# A minibinder against a Sphingomonas HIRAN domain-containing protein

The starting design is a 75-residue minibinder that lays two of its helices against a HIRAN domain-containing protein from Sphingomonas.

Target sequence: MNTERELSLAVVGIGYANADGSNRRFECQLCVPGEPVELRPEPKNKHDEYAVAVFSSRGVQLGYLTAERAPWIGGKLRSGEPAEAVFQELMPTAAAIRVRFGGGAPTLPQRASAGDPEPDFYPDEPAPDWGA

Starting binder sequence: SRHPNAIAAFSALFRAYRRNPEVKEALKDLVRTYGREGVLAGFKEYARRNAPPEELDEAEDYAEFFVNEIAEDLQ

Here is the predicted structure of the unmutated complex.
Amino acid sequence: MNTERELSLAVVGIGYANADGSNRRFECQLCVPGEPVELRPEPKNKHDEYAVAVFSSRGVQLGYLTAERAPWIGGKLRSGEPAEAVFQELMPTAAAIRVRFGGGAPTLPQRASAGDPEPDFYPDEPAPDWGA
Amino acid sequence: SRHPNAIAAFSALFRAYRRNPEVKEALKDLVRTYGREGVLAGFKEYARRNAPPEELDEAEDYAEFFVNEIAEDLQ
Repeated sequence: MNTERELSLAVVGIGYANADGSNRRFECQLCVPGEPVELRPEPKNKHDEYAVAVFSSRGVQLGYLTAERAPWIGGKLRSGEPAEAVFQELMPTAAAIRVRFGGGAPTLPQRASAGDPEPDFYPDEPAPDWGA
Repeated sequence: SRHPNAIAAFSALFRAYRRNPEVKEALKDLVRTYGREGVLAGFKEYARRNAPPEELDEAEDYAEFFVNEIAEDLQ
């Protein structure tokens, strides 16, 4: 039985520059909702072997999935399960992507932000020492 | 503080599993004793009790990932 599943995921670290100097936040601003993005596990990341990087269709890193969710997302990707991801929206401190497992492209949620717009937003990401 | 929701709890426990040898051995002993499916059933029951309905599928995916990681460490 093939179980298909869609969900929105936060992309964090958008305020840091990439090693090649490219600007993550600027690249997020260039992404159009529905534009394909790529999830790239980083098993050799010395700070977090379960880190999952997110790249735009232009090959520019946008950031990382949160440490809270990346391990199981990476596990599904490592198992070879089909996954397609698209850019969803840019928020003040993070971006959102939409991912569908089990085949087929994800559908963007209508108006459904994962959190409240501004006043009640709390970052879900752990402190920067998530490798400690 | 009280236990967090299921996703947060699994994430914290998985971090402890990675970093604390005593936690690692305790969880490996659970899988040795009850099997992969027995531990998974327990984690899923925890998720049903401690995840809001919209997060239950994600919490169960985390549980499956976590138990599989423990099982791989047992060989």

Every structure here, and every gain, loss or lack of change in binding, is a computed estimate rather than a measurement.

On binder helix 1, Ile7 and Ser11 rest against target Glu68, Phe14 covers target Tyr50 and Pro71, and Arg18 pairs with target Asp48 and Glu49. On helix 4, binder Glu58, Asp61, Tyr62 and Phe65 gather around target Trp72. The acidic side chains of this helix also form salt bridges with target Arg5, Arg69 and Arg78.

Each mutant is made from the best design so far, called the incumbent, and is compared with it.

## Helix 4 along the target's arginines and Trp72

E69R, in helix 4, ranks lower than the starting design. Binder Glu69 forms a salt bridge with target Arg78 and a hydrogen bond to target Tyr50. The mutant cannot be placed reliably, but reversing the charge plausibly turns attraction to Arg78 into repulsion.

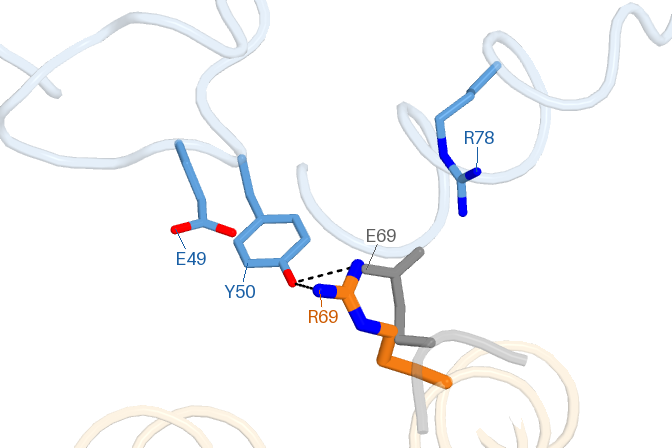
E69R near target Glu49, Tyr50 and Arg78, with the old side chain in gray, the new one in orange and target residues in blue. Dashes in these pictures mark polar contacts in a single prediction; the text counts only contacts that most of the models share.

With E58K, predicted binding is reduced. Binder Glu58, earlier in the same helix, lies against target Arg69 and Trp72, pairing with the first and hydrogen bonding to the second. No dependable pose emerges for the lysine mutant, whose positive charge is probably unwelcome beside Arg69.

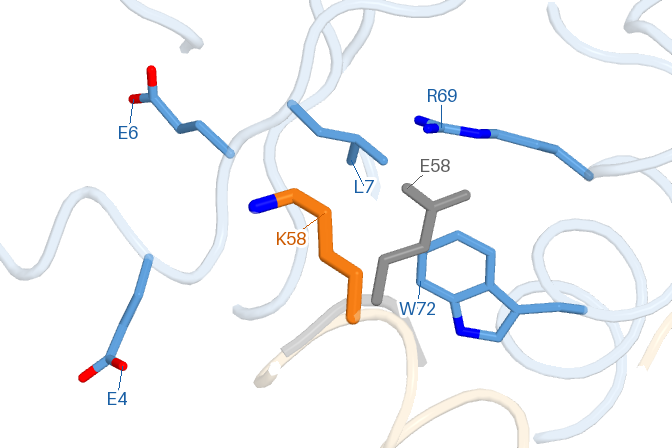
E58K with target Leu7, Arg69 and Trp72.

E69Q also ranks lower, so the starting design remains the incumbent. Glutamine has roughly the shape of glutamate and can still hydrogen bond, but it cannot form a salt bridge with target Arg78. Its placement is uncertain, yet the glutamine and arginine results together suggest that negative charge itself matters at binder position 69.

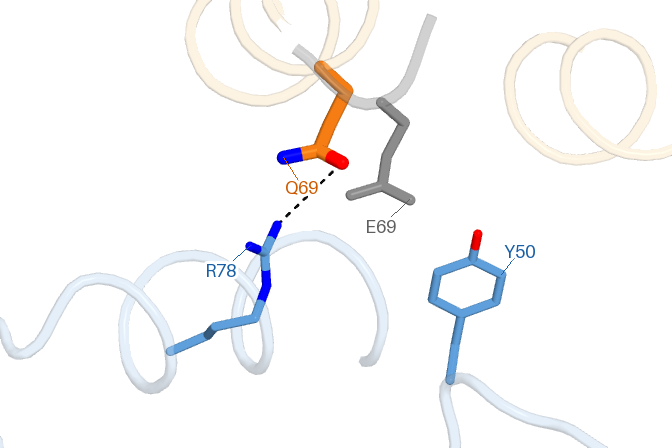
E69Q beside target Tyr50 and Arg78.

F65W improves predicted binding and becomes the incumbent. Binder Phe65 touches target Tyr50, Pro71, Trp72 and Gly75, and tryptophan keeps all but Tyr50. Because glycine has no side chain, Gly75 may leave a shallow space on the target helix that the broader ring fills better.

The binder also shifts. Its Arg15 now reaches target Asp48 and the backbone of target Ala67, and its Glu55 pairs with target Arg69. In exchange, binder Arg18 loses its salt bridge to target Asp48, while binder Glu58 and Glu69 lose their hydrogen bonds to target Trp72 and Tyr50, respectively. The benefit may come from this whole rearrangement.

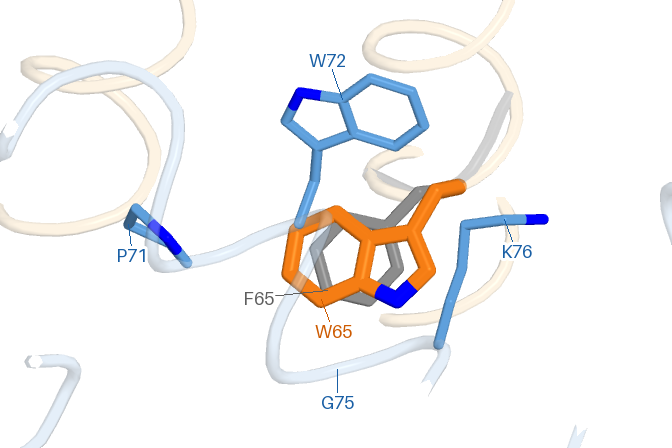
F65W against target Pro71, Trp72 and Gly75, with the old binder laid onto the new pose.

## Around target Ala67, Glu68 and Arg69

The helix 1 mutant S11K ranks far lower and is set aside. In the incumbent, binder Ser11 sits against target Glu68 and hydrogen bonds to the backbone of target Ala67. Lysine might seem a natural partner for Glu68, but the mutant has no trustworthy pose. Such a close approach to the backbone probably leaves too little room for a long side chain.

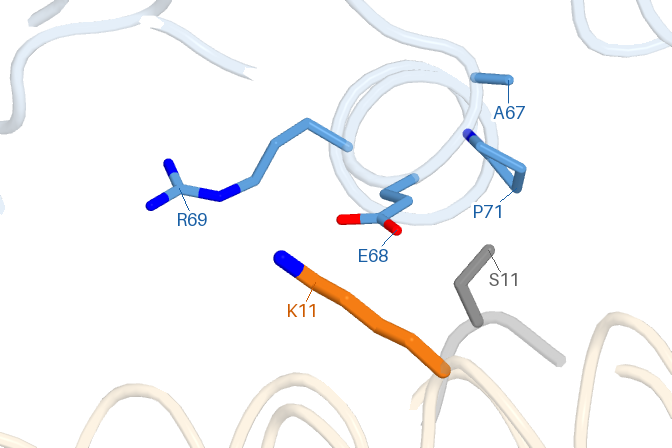
S11K next to target Ala67, Glu68 and Arg69.

E58R greatly reduces predicted binding. Binder Glu58 at this stage contacts target Leu7, Arg69 and Trp72, and keeps its salt bridge to Arg69. The modelling does not settle where the mutant sits, but with both lysine and arginine disfavored, repulsion from target Arg69 is a reasonable explanation.

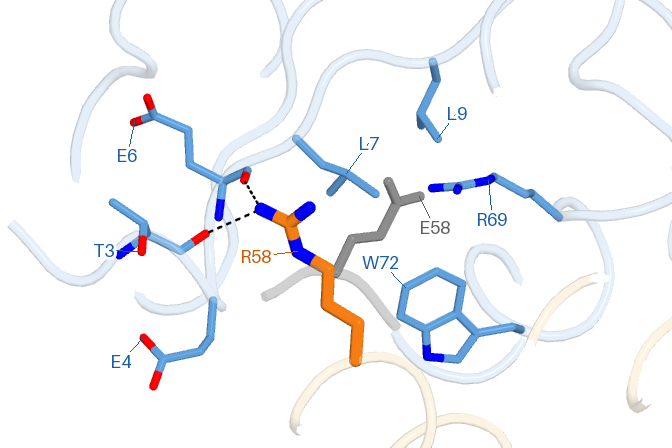
E58R among target Leu7, Arg69 and Trp72.

Y62M leaves predicted binding essentially unchanged, and the incumbent keeps its tyrosine. Binder Tyr62, in helix 4, leans on target Trp72 and hydrogen bonds to the backbone of target Glu68. Methionine retains only the Trp72 contact, in a shifted pose. Hydrophobic contact with that ring seems to matter more here than the hydrogen bond.

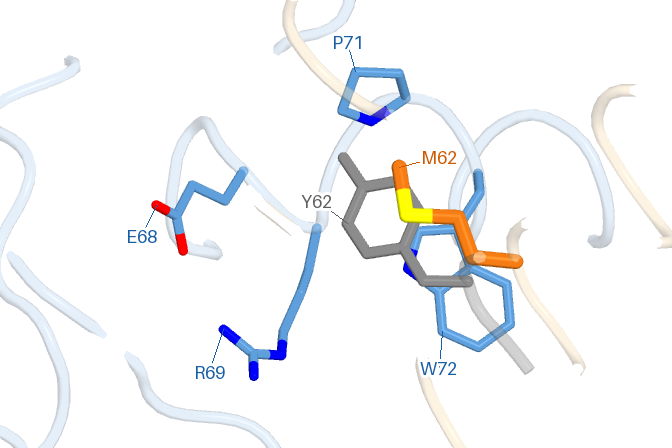
Y62M with target Glu68, Arg69, Pro71 and Trp72.

## The loop before helix 1

N5P ranks higher and is carried forward. Neither asparagine nor proline at this binder loop position keeps a lasting contact with the target. Elsewhere, binder Asp61 gains a hydrogen bond to target Trp72 and a salt bridge to target Lys76, while binder Glu58 stops packing against target Arg69. Proline restricts the backbone and often suits the start of a helix, so it may steady helix 1, although the contacts do not establish this.

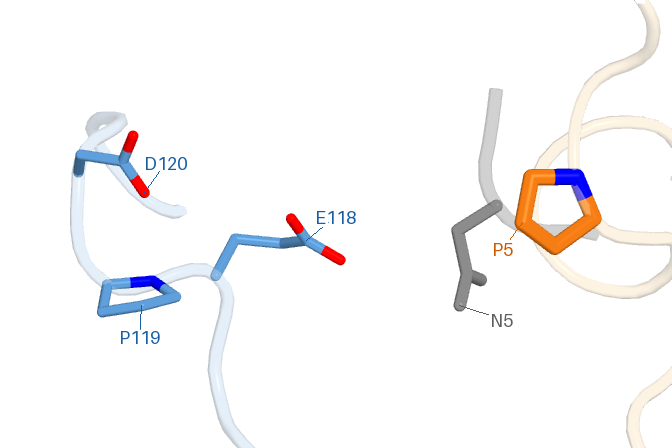
N5P with target Glu118, Pro119 and Asp120.

## The rings of target Tyr50, Pro71 and Trp72

Predicted binding is sharply reduced by D61Y. Binder Asp61 lies against target Trp72, hydrogen bonds to it and pairs with target Lys76. Tyrosine touches target Arg5, Trp72 and Lys76, but offers the lysine a hydrogen bond in place of a salt bridge. Binder Tyr62 also loses its bond to the target Glu68 backbone, and binder Trp65 comes off target Pro71. The bulky ring appears to cost a charge pair and unsettle its neighbors, and aspartate stays.

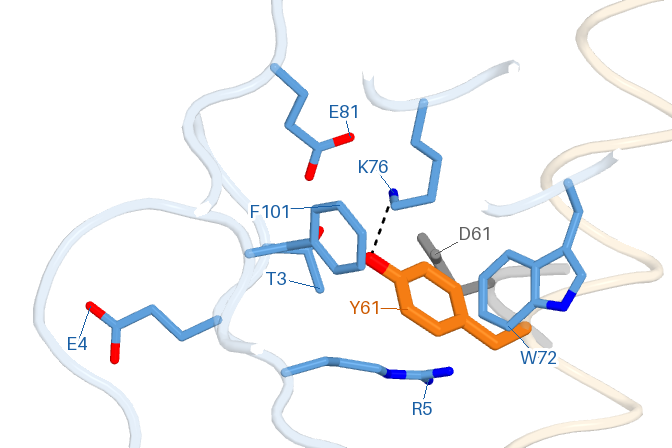
D61Y among target Arg5, Trp72 and Lys76.

F14N ranks far below the incumbent. Binder Phe14, in helix 1, presents a broad nonpolar face to target Tyr50 and Pro71. The mutant yields no reliable arrangement, and small, polar asparagine is presumably unable to cover those two rings.

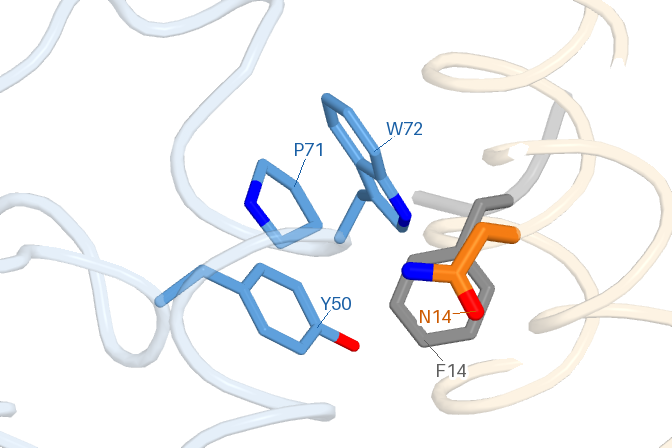
F14N facing target Tyr50, Pro71 and Trp72.

W65F, which restores the starting residue, ranks far lower. Phenylalanine keeps the tryptophan's contacts with target Pro71, Trp72 and Gly75 and adds target Tyr50, but the binder moves. Its Arg18 regains target Asp48, and its Asp57 and Asp61 engage target Arg5. Meanwhile binder Ser11 loses hydrogen bonds to the target backbone at Ala67 and Glu68, and binder Arg15 loses target Asp48. Both directions of this swap suggest that Trp65, which is retained, supports a better seating of helix 1.

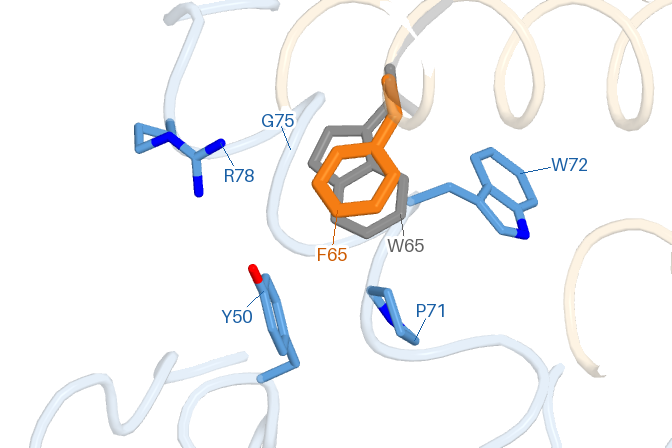
W65F against target Tyr50, Pro71, Trp72 and Gly75, with the old binder superimposed on the new pose.

## The flank of helix 1

With A12L, predicted binding is improved, and the mutant takes over as incumbent. Neither residue at binder position 12 touches the target consistently in this comparison, so the contacts leave the gain unexplained. Leucine suits helices and might improve the binder's own packing.

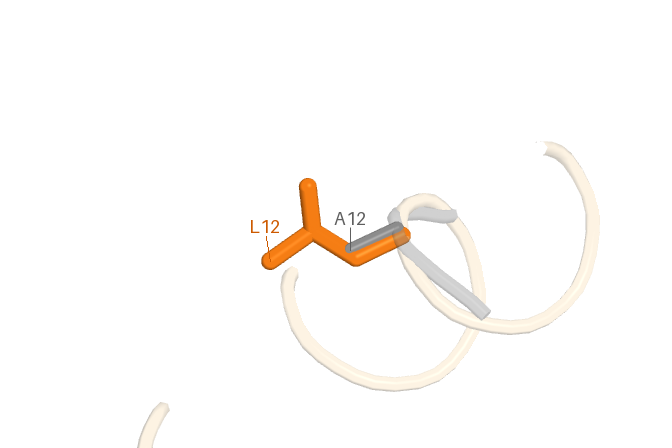
A12L, with no target residue near enough to be drawn.

A8L ranks higher in turn and is kept. Binder Leu8, like the alanine before it, only grazes target Glu68. Binder Ser11 loses its hydrogen bond to the target Ala67 backbone, and binder Arg18 is no longer close to the like-charged target Arg78. Relief of that repulsion could help, though the link to position 8 is unclear.

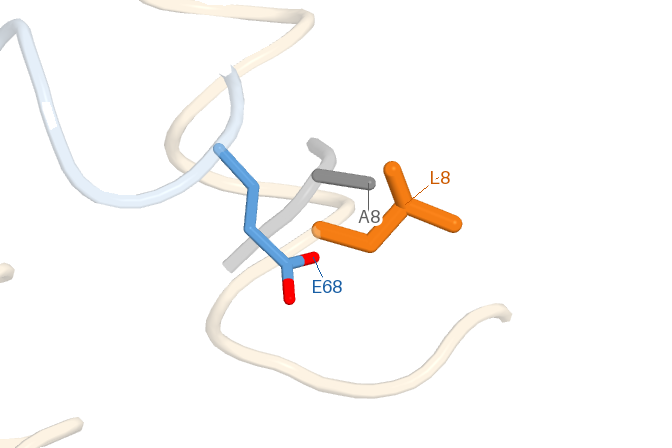
A8L beside target Glu68.

## The early turns of helix 4

E58D improves predicted binding and gives a new incumbent. Binder Glu58 touches target Leu7 and Trp72 and pairs with target Arg69, whereas the shorter aspartate keeps only the Trp72 contact. Binder Asp61, however, gains a salt bridge to target Arg5. A direct bridge from position 58 is evidently dispensable. Aspartate may preserve a suitable charge near the target's arginines while letting its neighbors fit better.

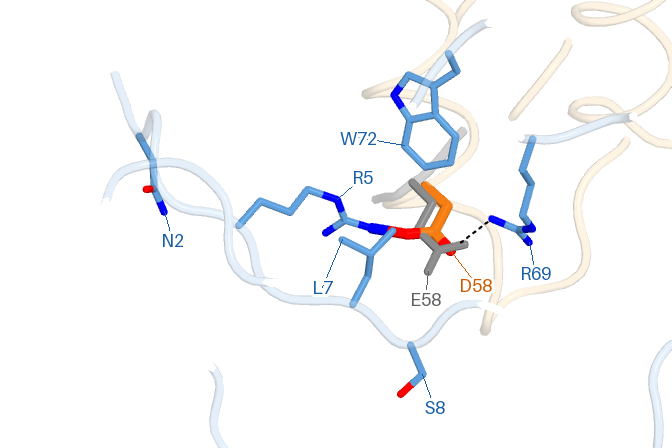
E58D with target Arg5, Leu7, Arg69 and Trp72.

After D57S, predicted binding is about the same, so the mutation is not adopted. Binder Asp57 has no persistent partner on the target, and serine only brushes target Arg5. This acid seems too peripheral to contribute much.

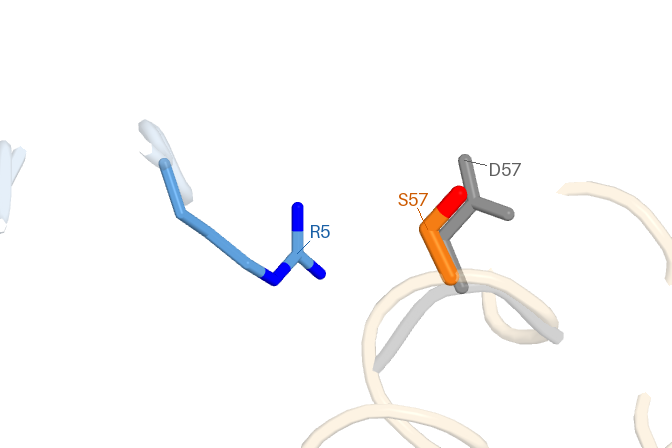
D57S near target Arg5.

## The contact face of helix 1

R15L ranks far lower than the incumbent. Binder Arg15 ties together two target loops, through a salt bridge to Asp48 and a hydrogen bond to the Ala67 backbone. Leucine can make neither, and it settles against target Tyr50 as the pose shifts. That nonpolar contact apparently cannot replace the polar anchor.

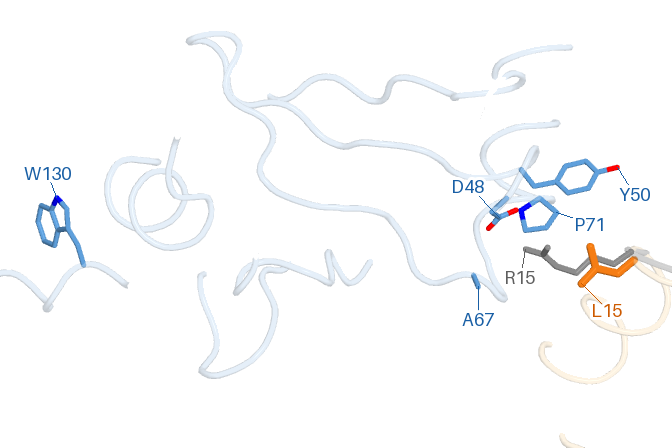
R15L among target Asp48, Tyr50 and Ala67.

I7Y strongly reduces predicted binding, and isoleucine stays. Binder Ile7 nestles against target Glu68 and Arg69, whose side chains offer nonpolar stems despite their charged tips. The mutant's position on the target is unresolved, but the longer, rigid tyrosine may not fit this space.

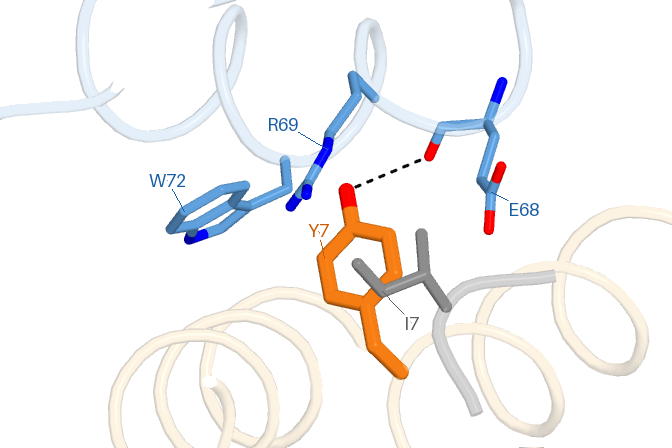
I7Y next to target Glu68, Arg69 and Trp72.

## The whole interface

The best design overall carries N5P/A8L/A12L/E58D/F65W. It ranks far higher than the starting design, and its interface is predicted with confidence. In this model binder Leu12 rests against target Trp130, a contact that is not steady when A12L first enters.

Final binder sequence: SRHPPAILAFSLLFRAYRRNPEVKEALKDLVRTYGREGVLAGFKEYARRNAPPEELDDAEDYAEWFVNEIAEDLQ

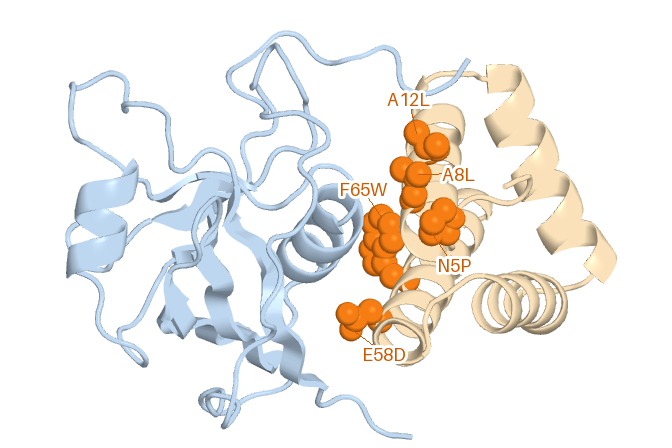
The final complex, with the target in pale blue, the binder in pale orange and side chains that differ from the start as orange spheres.

The predictions favor a binder that covers target Tyr50, Pro71, Trp72 and Gly75 with large nonpolar side chains: phenylalanine at binder position 14, tryptophan at 65, and tyrosine or methionine at 62. Around this core they favor matching charges, with binder Arg15 facing target Asp48 and an acidic helix 4 facing the target's basic residues. That means aspartate at binder position 61 for target Arg5 and Lys76, an acid at 58 (preferably aspartate) and glutamate at 69, while binder Glu55 pairs with target Arg69.

Next to target Glu68, the models prefer the binder's compact Ile7 and small Ser11. They also favor proline at binder position 5 and leucines at 8 and 12, for less certain reasons. The changes to avoid, by these predictions, are positive charge at binder position 58, loss of the acid at 69, long or bulky replacements at 7, 11 or 61, a small polar residue at 14, a smaller ring at 65, and a nonpolar residue in place of Arg15.